# Designing a minibinder against a DUF2004 domain-containing protein

The target was a DUF2004 domain-containing protein from Enterobacteriaceae.

Target sequence: MSLKLDFYEGDEGVSVDLVLSAFGPSLIQCINREFDSVDEKMKKDIDFIIKNQKYFFEKVVTETQIYSKRIYGAEANDLILLKVYLSPDEDNEFGFMFSTDLDQEHGVGIKFKGLEVKKIISSETAFL

Starting binder sequence: SREALKELLRALRFIFSLINLKLSLLEAAKARGGGKSSPKNAREYARLMAEREEYRRAIRATKRALAQ

In silico complex, binder last:
Amino acid sequence: MSLKLDFYEGDEGVSVDLVLSAFGPSLIQCINREFDSVDEKMKKDIDFIIKNQKYFFEKVVTETQIYSKRIYGAEANDLILLKVYLSPDEDNEFGFMFSTDLDQEHGVGIKFKGLEVKKIISSETAFL
Amino acid sequence: SREALKELLRALRFIFSLINLKLSLLEAAKARGGGKSSPKNAREYARLMAEREEYRRAIRATKRALAQ
């Protein structure tokens, strides 16, 4: 069953709001930065994220615990997904942006290429 | 030149995204605090909102120039 997706022109680029149930019940803005209209790459990237959201959630939990222990000396048990960024120039590359009480000023960002973690640092990593 | 305008647009969009990131983190902090912001955070939010409007106008102007 294909999802009916309502794309719109957002402040940072063409966007769609999704419930990614693996991450929670909230609507999450998914942004294809610097583009004003949807294309087939965006549709494929969105479908890939939806289909693999449980894997992404589990990977996020694992990798952020490692990062948080190293950087803050504590486990991040309060991650909230804020946004998803699709890379405009790279197929199958996505950034997830989180808030945490451990670092409210910078948050945590995770960049994936396919199913592989490419980078974990502060939240701007999601769209770099 | 057209290339200069494209580079300017890219730079403006990058800063615009950084402003939106800071606003998102402040909104999340407010939600974690039960819907209340400190006076300092409220002032920073207002400042960032104003800055965002300035960059939005600059982005629109740059896009119009590129469309000519």
């Amino acid at each position: 069953m294909s999802l009916k997706l309502d794309f719109y022109e957002g402040d940072e680029g063409v966007s769609v709001d999704l419930v990614l149930s693996a991450f929670g019940p909230s609507l999450i803005q998914c942004i294809n930065r610097e583009f004003d209209s949807v294309d087939e790459k965006m549709k494929k990237d969105i479908d890939f994220i939806i289909k693999n959201q449980k894997y992404f959630f589990e990977k996020v939990v694992t990798e952020t615990q490692i990062y948080s222990k190293r950087i803050y000396g504590a486990e991040a048990n309060d991650l909230i997904l804020l946004k998803v960024y699709l890379s405009p120039d790279e197929d199958n590359e996505f950034g997830f942006m989180f808030s945490t009480d451990l670092d409210q000023e910078h948050g945590v960002g995770i960049k994936f290429k396919g199913l592989e973690v490419k980078k974990i640092i502060s939240s701007e990593t999601a769209f770099l | 030149s057209r290339e200069a305008l494209k580079e300017l647009l890219r730079a403006l969009r990058f800063i615009f995204s950084l402003i939106n990131l800071k606003l998102s983190l402040l909104e999340a902090a407010k939600a974690r605090g039960g819907g209340k912001s400190s006076p300092k955070n409220a002032r920073e939010y207002a400042r960032l909102m104003a800055e965002r409007e300035e960059y939005r106008r600059a982005i629109r102007a740059t896009k119009r120039a590129l469309a000519q």

Every structure and every effect on binding described here was computed, and none was measured.

## Helix 1 and the target's strands

The first design carried S24A, in helix 1 of the binder, and its predicted affinity was essentially unchanged. Ser24 had only grazed the target's Leu82, Lys83 and Met97, and alanine stayed in similarly light contact with Leu82 and Met97. The serine hydroxyl therefore seemed to contribute little. The binder's Arg32 also lost its salt bridge to the target's Asp101, at no evident cost. The starting sequence remained the current lead.

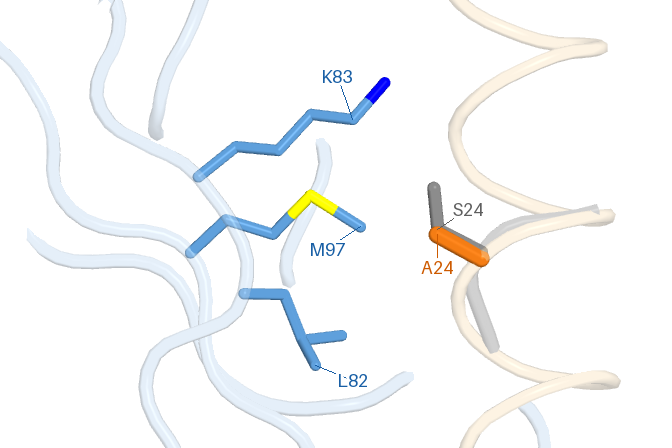
S24A, with the old side chain in gray, the new one in orange, and the target's Leu82, Lys83 and Met97 in blue. Only one of the repeated predictions is pictured each time, with dashes for its possible hydrogen bonds; the text follows the consensus of the predictions, so the two can differ.

R13E+R32M produced a large predicted loss. The binder's Arg32 had formed salt bridges with the target's Asp78 and Asp101, hydrogen-bonded to Ser99 and to the backbone at Asp78 and Ser99, and lain against Ile80 and Thr100. Methionine, which has neither arginine's charge nor its hydrogen-bond donors, only brushed this site. Earlier in the same helix, Glu13 still touched the target's Glu34, as Arg13 had, but now brought like charges together. Either change could have hurt on these acidic patches, and their effects could not be separated.

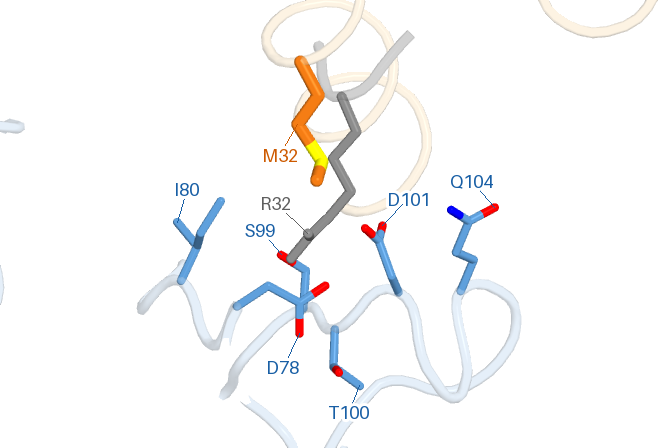
R32M beside the target's Asp78, Ile80, Ser99, Thr100 and Asp101.

With L25R, the binder was far less likely to bind, by the model. Leu25 had rested against the target's Ser99 and His106. The arginine variant could not be placed reliably, so its contacts offered no explanation. A long, charged side chain may have been hard to accommodate where a compact hydrophobic one had sat.

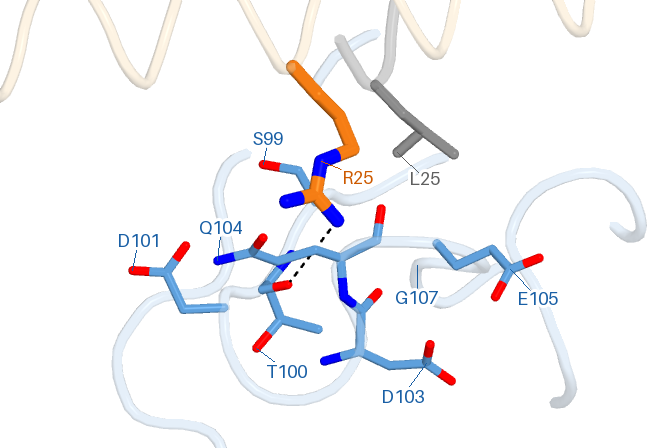
L25R and the nearby target residues, including Ser99, Asp101, Gln104 and Glu105.

## Around the target's Glu34 and Asp36

R13H+R52T left predicted binding about where it was. The binder's His13 kept the contact that arginine had made with the target's Glu34 and added a backbone hydrogen bond with Arg33. Position 52, in helix 2, had no lasting contact with the target as either arginine or threonine. Elsewhere, the binder's Ser17 gained a hydrogen bond to the target's Arg33, while its Phe16 lost contact with the target's Glu12. Arginine appeared replaceable at position 13, but neither change was kept.

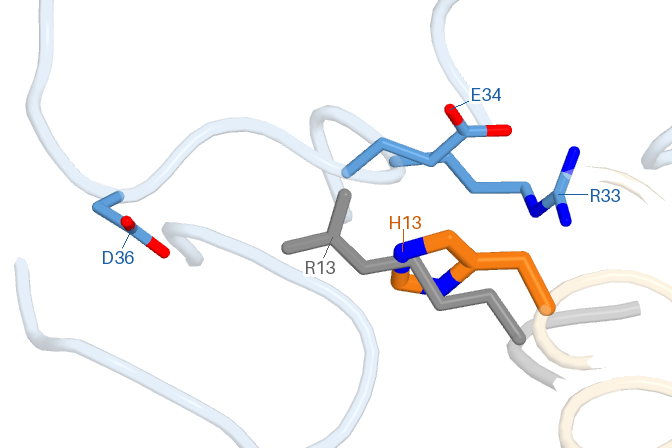
R13H next to the target's Arg33, Glu34 and Asp36.

K63Q, in helix 2, also made no appreciable difference to modelled affinity. Lys63 had formed a salt bridge with the target's Asp36, whereas the neutral glutamine found no regular partner. The binder's Ser17 again picked up a hydrogen bond to the target's Arg33. That bond may have compensated, or the salt bridge may have been worth little, as is common where water competes for the charges. The current lead stayed the same.

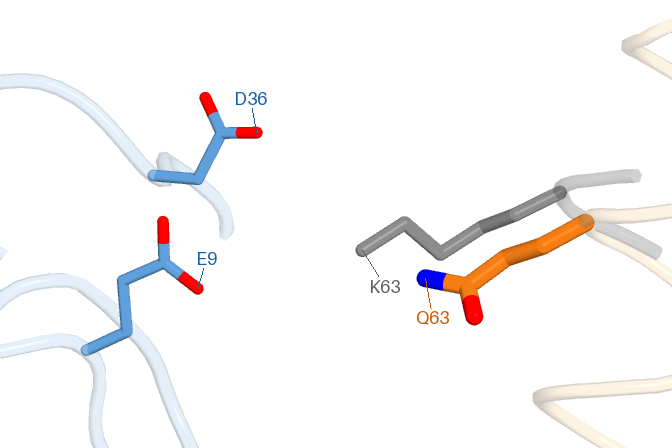
K63Q with the target's Glu9 and Asp36.

## The surface from the target's Ser99 to Phe127

Predicted affinity decreased sharply with F16N+L25S. The binder's Phe16 had lain against the target's Asp11 and Glu12, and asparagine replaced this packing with a hydrogen bond to Asp11. Ser25, smaller and more polar than leucine, only skimmed the target's Leu82, Ser99 and Gln104.

Some contacts appeared elsewhere, including a hydrogen bond from the binder's Asn20 to the target's Asp11. However, the binder's Leu21 came away from the target's Glu124 and Phe127, and its Arg32 lost the hydrogen bond to the target backbone at Asp78. Reduced hydrophobic bulk at position 25 was a plausible cause of the loss, although neither change was tested alone.

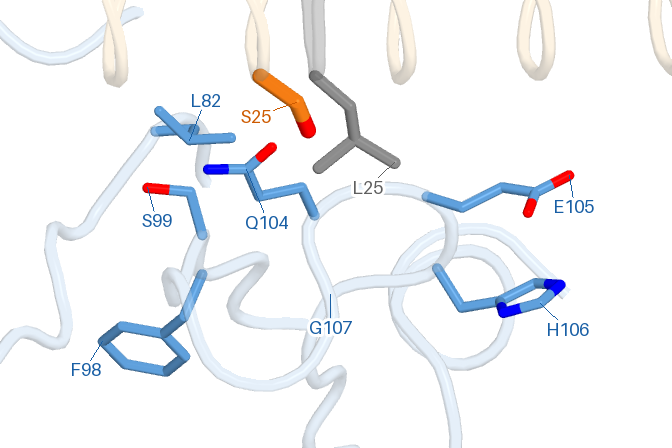
L25S among the target's Leu82, Ser99, Gln104 and His106.

L25F gave a predicted loss. Phenylalanine kept leucine's contacts with the target's Ser99 and His106 and also reached Leu82, Glu105, Gly107 and Ser123, so the contacts alone did not explain the result. The rigid ring may have fitted the available space less comfortably than leucine did. Touching more of the target was evidently no guarantee of a better design.

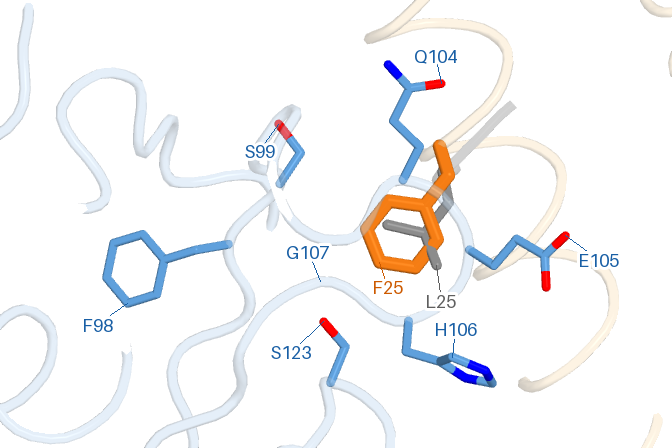
L25F near the target's Ser99, Glu105, His106, Gly107 and Ser123.

The next design, L21M, was more likely to bind, by the model, and became the current lead. Methionine touched the same target residues as leucine: Met97 in a strand, and the helical residues Ser123, Glu124 and Phe127. With the partners unchanged, the reason could only be inferred. An unbranched, flexible side chain may have settled more closely into this partly hydrophobic surface, and methionine sulfur often interacts favorably with aromatic rings.

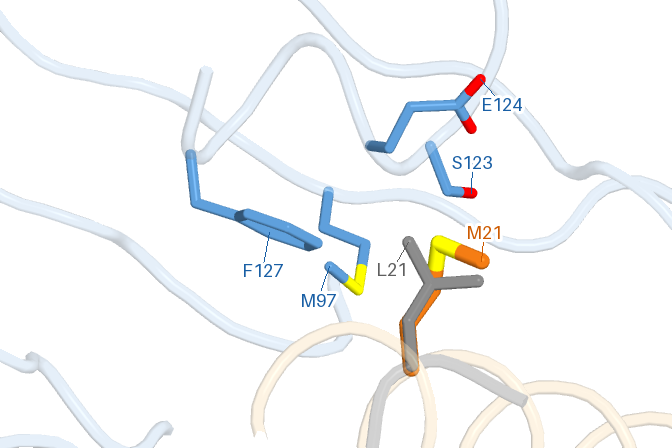
L21M against the target's Met97, Ser123, Glu124 and Phe127.

Made on the new lead, L18F+M21W decreased predicted affinity. The binder's Phe18 met the target's Phe127, as Leu18 had. Trp21 retained methionine's partners, extended to the target's His106 and hydrogen-bonded to Ser123, while the binder's Phe14 lost contact with the target's Phe127. The bulky indole might have shifted the way the helix sat, but this design alone could not assign the loss to either change. The current lead kept Leu18 and Met21.

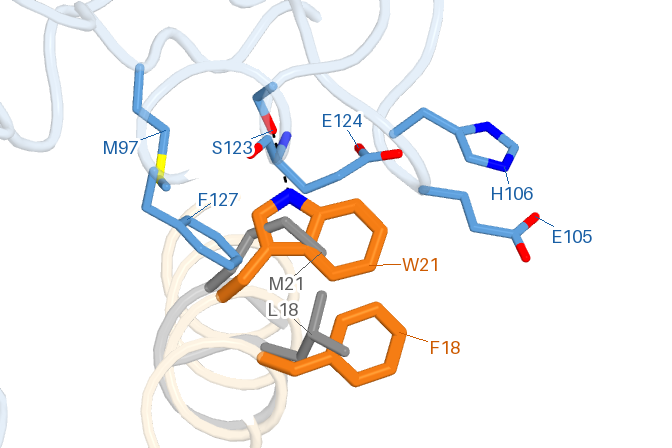
L18F+M21W with the target's Met97, His106, Ser123, Glu124 and Phe127.

S17V was neutral for predicted binding and was not carried forward. Ser17 had hydrogen-bonded to the target's Glu12 and touched Phe127. Valine could not make that bond, but it rested against the target's Glu12, Arg33, Tyr85 and Phe127. The broader packing may have roughly repaid the missing polar interaction.

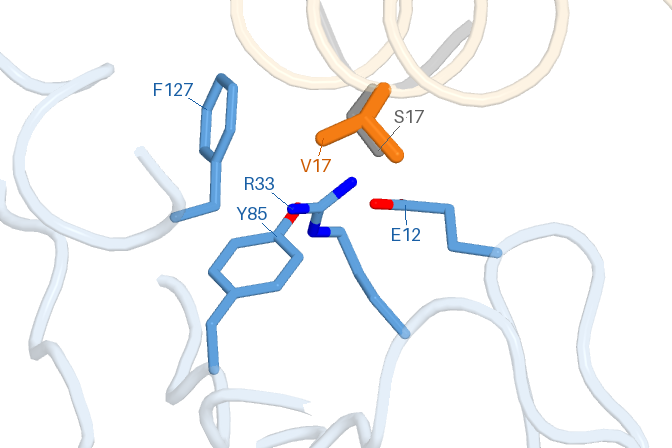
S17V amid the target's Glu12, Arg33, Tyr85 and Phe127.

## The target's loop from Thr100 to Gly107

A predicted loss followed N20R+R32H. The binder's Asn20 had touched the target's Glu12, whereas Arg20 put a positive charge near the target's Lys83. At binder position 32, histidine hydrogen-bonded to the target's Asp101 but gave up arginine's salt bridge with Asp78 and its bonds to Ser99 and the backbone.

New contacts from the binder's Arg10 and Arg13 did not make up the difference. Repulsion at position 20 and shorter reach at position 32 were both reasonable explanations. Even on a largely acidic target, an added arginine could end up beside a like charge.

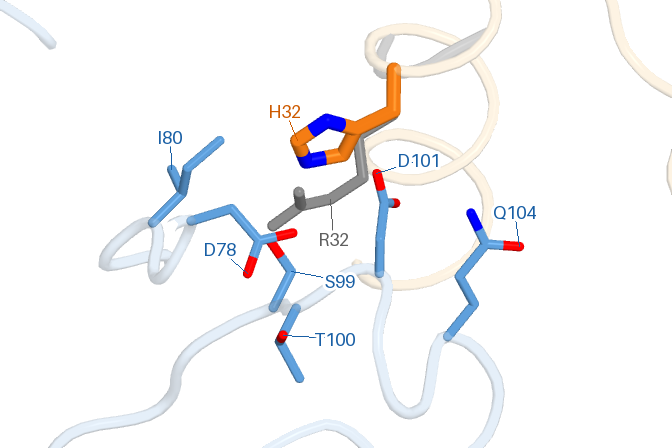
R32H alongside the target's Asp78, Ile80, Ser99, Asp101 and Gln104.

By the model, L25V made the binder less likely to bind. In the current lead, Leu25 contacted the target's Leu82, Ser99 and His106. Valine instead lay against the loop residues Glu105, His106 and Gly107, and the binder's Arg32 lost its packing against the target's Ile80. Valine is shorter than leucine and less favorable in a helix, and either property could have mattered. As with phenylalanine, hydrophobic character alone did not seem to be enough.

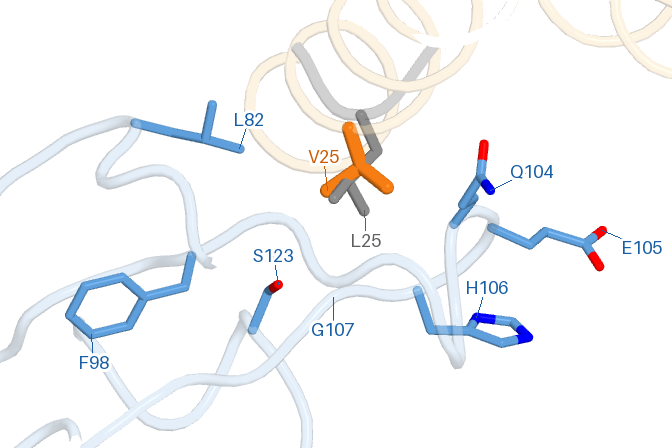
L25V with the target's Leu82, Glu105, His106 and Gly107.

## Between the target's Asp11, Glu12 and Phe127

F16S brought a predicted gain. Phenylalanine had pressed against the target's acidic loop residues Asp11 and Glu12, which serine hardly reached. Its neighbors on the binder engaged the loop instead: Ser17 now packed against the target's Glu12, and Asn20 exchanged its packing there for hydrogen bonds to the target's Asp11 and Glu12. Removing a large nonpolar ring probably gave these carboxylates better access to polar partners and water. Ser16 joined Met21 in the current lead.

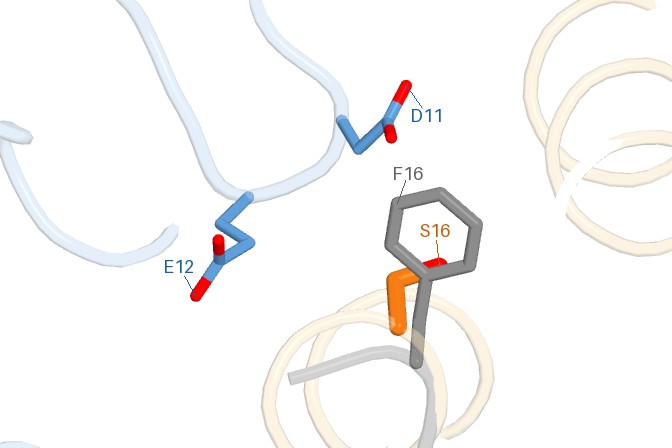
F16S beside the target's Asp11 and Glu12.

With S17H, predicted affinity held roughly steady. Histidine preserved serine's hydrogen bond to the target's Glu12 and its contact with Phe127, and was long enough to bond to Glu34 as well. Meanwhile, the binder's Arg10 lost a salt bridge to the target's Glu34, and its Asn20 lost the hydrogen bond to the target's Glu12. The design seemed to have traded interactions of similar value, and the current lead kept Ser17.

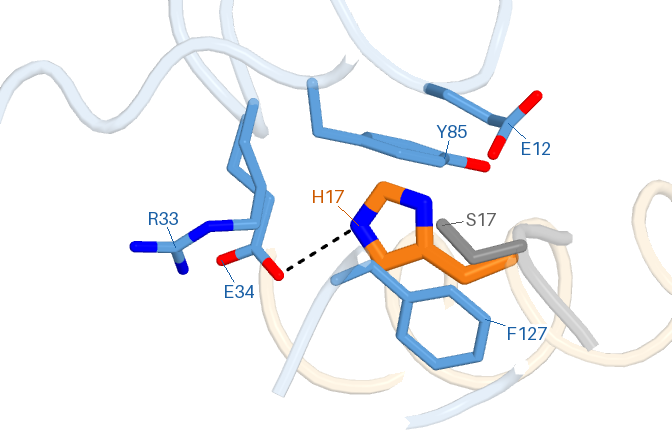
S17H among the target's Glu12, Arg33, Glu34, Tyr85 and Phe127.

S17H+L18F increased predicted affinity, and both changes entered the current lead. His17 again hydrogen-bonded to the target's Glu12 and Glu34 and now also touched Arg33, while Phe18 took over leucine's contact with the target's Phe127. The binder's Arg13 gained hydrogen bonds to the target backbone at Gly10 and Asp11, and its Ser16 settled against Asp11. Some interactions lapsed, including those of the binder's Phe14 with the target's Phe127 and of its Lys63 with the target's Asp36.

Because S17H alone had been neutral, adding L18F made the difference in this setting, perhaps through better packing between aromatic rings. L18F had also appeared in the predicted loss with M21W, however, and was never tested alone. Its benefit may thus have depended on its neighbors in the helix.

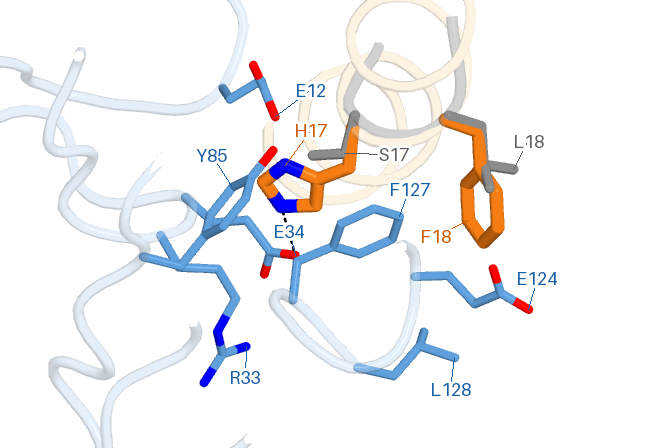
S17H+L18F with the target's Glu12, Arg33, Glu34 and Phe127.

F18Y+N20V resulted in a large predicted loss. Tyr18 stayed on the target's Phe127 and also touched Glu124. Val20 lay against the target's Lys83, giving up asparagine's hydrogen bond to Asp11 and its contact with Glu12. Nearby, the binder's Ser16 shifted from the target's Asp11 to Glu12, and its Arg13 lost hold of the target's Gly10 and Glu34. Disruption of the polar network at the acidic loop was one possible cause and an awkwardly placed tyrosine hydroxyl another. Neither change was retained.

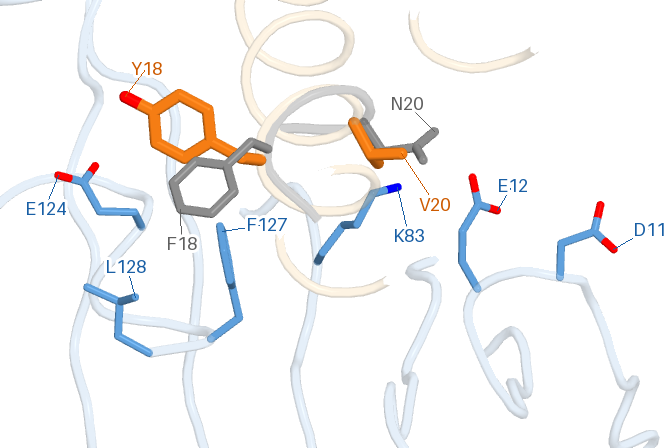
F18Y+N20V near the target's Asp11, Glu12, Lys83, Glu124 and Phe127.

## Helix 1 at the target's Leu82 and His106

L25P left the design far less likely to bind, by the model. Leu25 had sat against the target's Leu82 and His106, and no trustworthy bound arrangement emerged with proline in its place. Proline lacks the backbone amide hydrogen needed for helical hydrogen bonding, so it probably distorted helix 1 as well as removing leucine's packing.

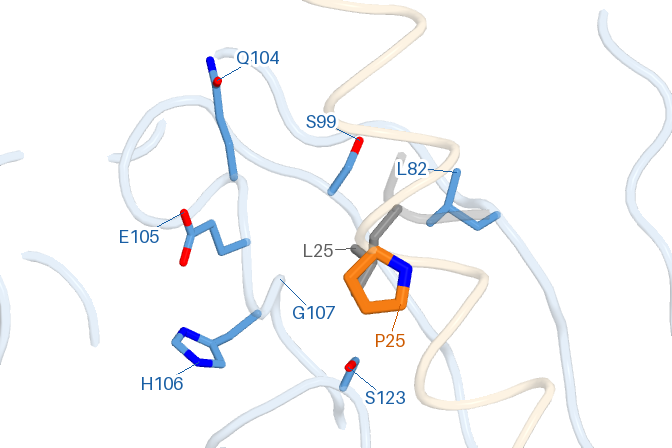
L25P and the surrounding target residues, including Leu82, Ser99 and His106.

## The interface as a whole

The best design overall carried F16S+S17H+L18F+L21M. It showed a large predicted gain over the starting binder, and its interface was modelled with confidence.

Final binder sequence: SREALKELLRALRFISHFINMKLSLLEAAKARGGGKSSPKNAREYARLMAEREEYRRAIRATKRALAQ

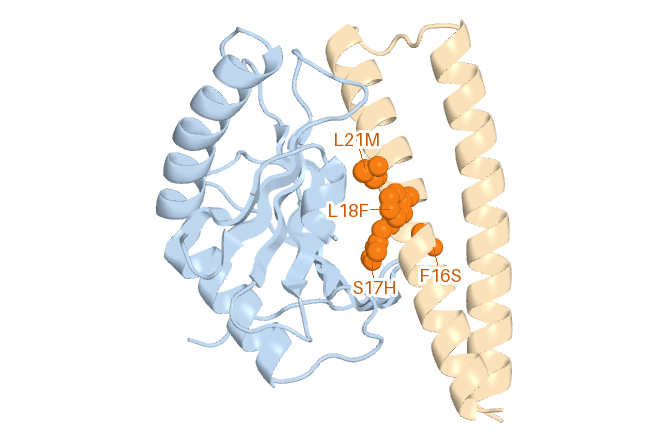
The final complex, with the target in pale blue, the binder in pale orange, and the side chains of F16S+S17H+L18F+L21M as orange spheres.

The predictions favored an interface carried mainly by helix 1, with well-fitted hydrophobic side chains at its center. These were methionine at binder position 21, against the target's Met97 and Phe127, leucine at 25, against Leu82 and His106, and phenylalanine at 18, against Phe127, at least when paired with the binder's His17. Leucine was preferred to every alternative tried at position 25.

Around that center, the predictions favored polar side chains matched to the target's acidic loops. A small serine at binder position 16 and asparagine at 20 faced the target's Asp11 and Glu12, and histidine at 17 bridged Glu12 and Glu34. Arginine at 32 had the reach and hydrogen-bond donors for the site around the target's Asp78 and Ser99. The evidence for positions 20 and 32 came only from paired changes. Binder positions 13, 24, 52 and 63 each tolerated a substitution and seemed less demanding.

The predictions argued against a bulky nonpolar ring at position 16 and against arginine, proline or a differently sized side chain at 25. With less certainty, they also disfavored tryptophan at 21, tyrosine at 18 together with valine at 20, removal of the binder's Arg32, and like charges placed beside the target's Glu34 or Lys83.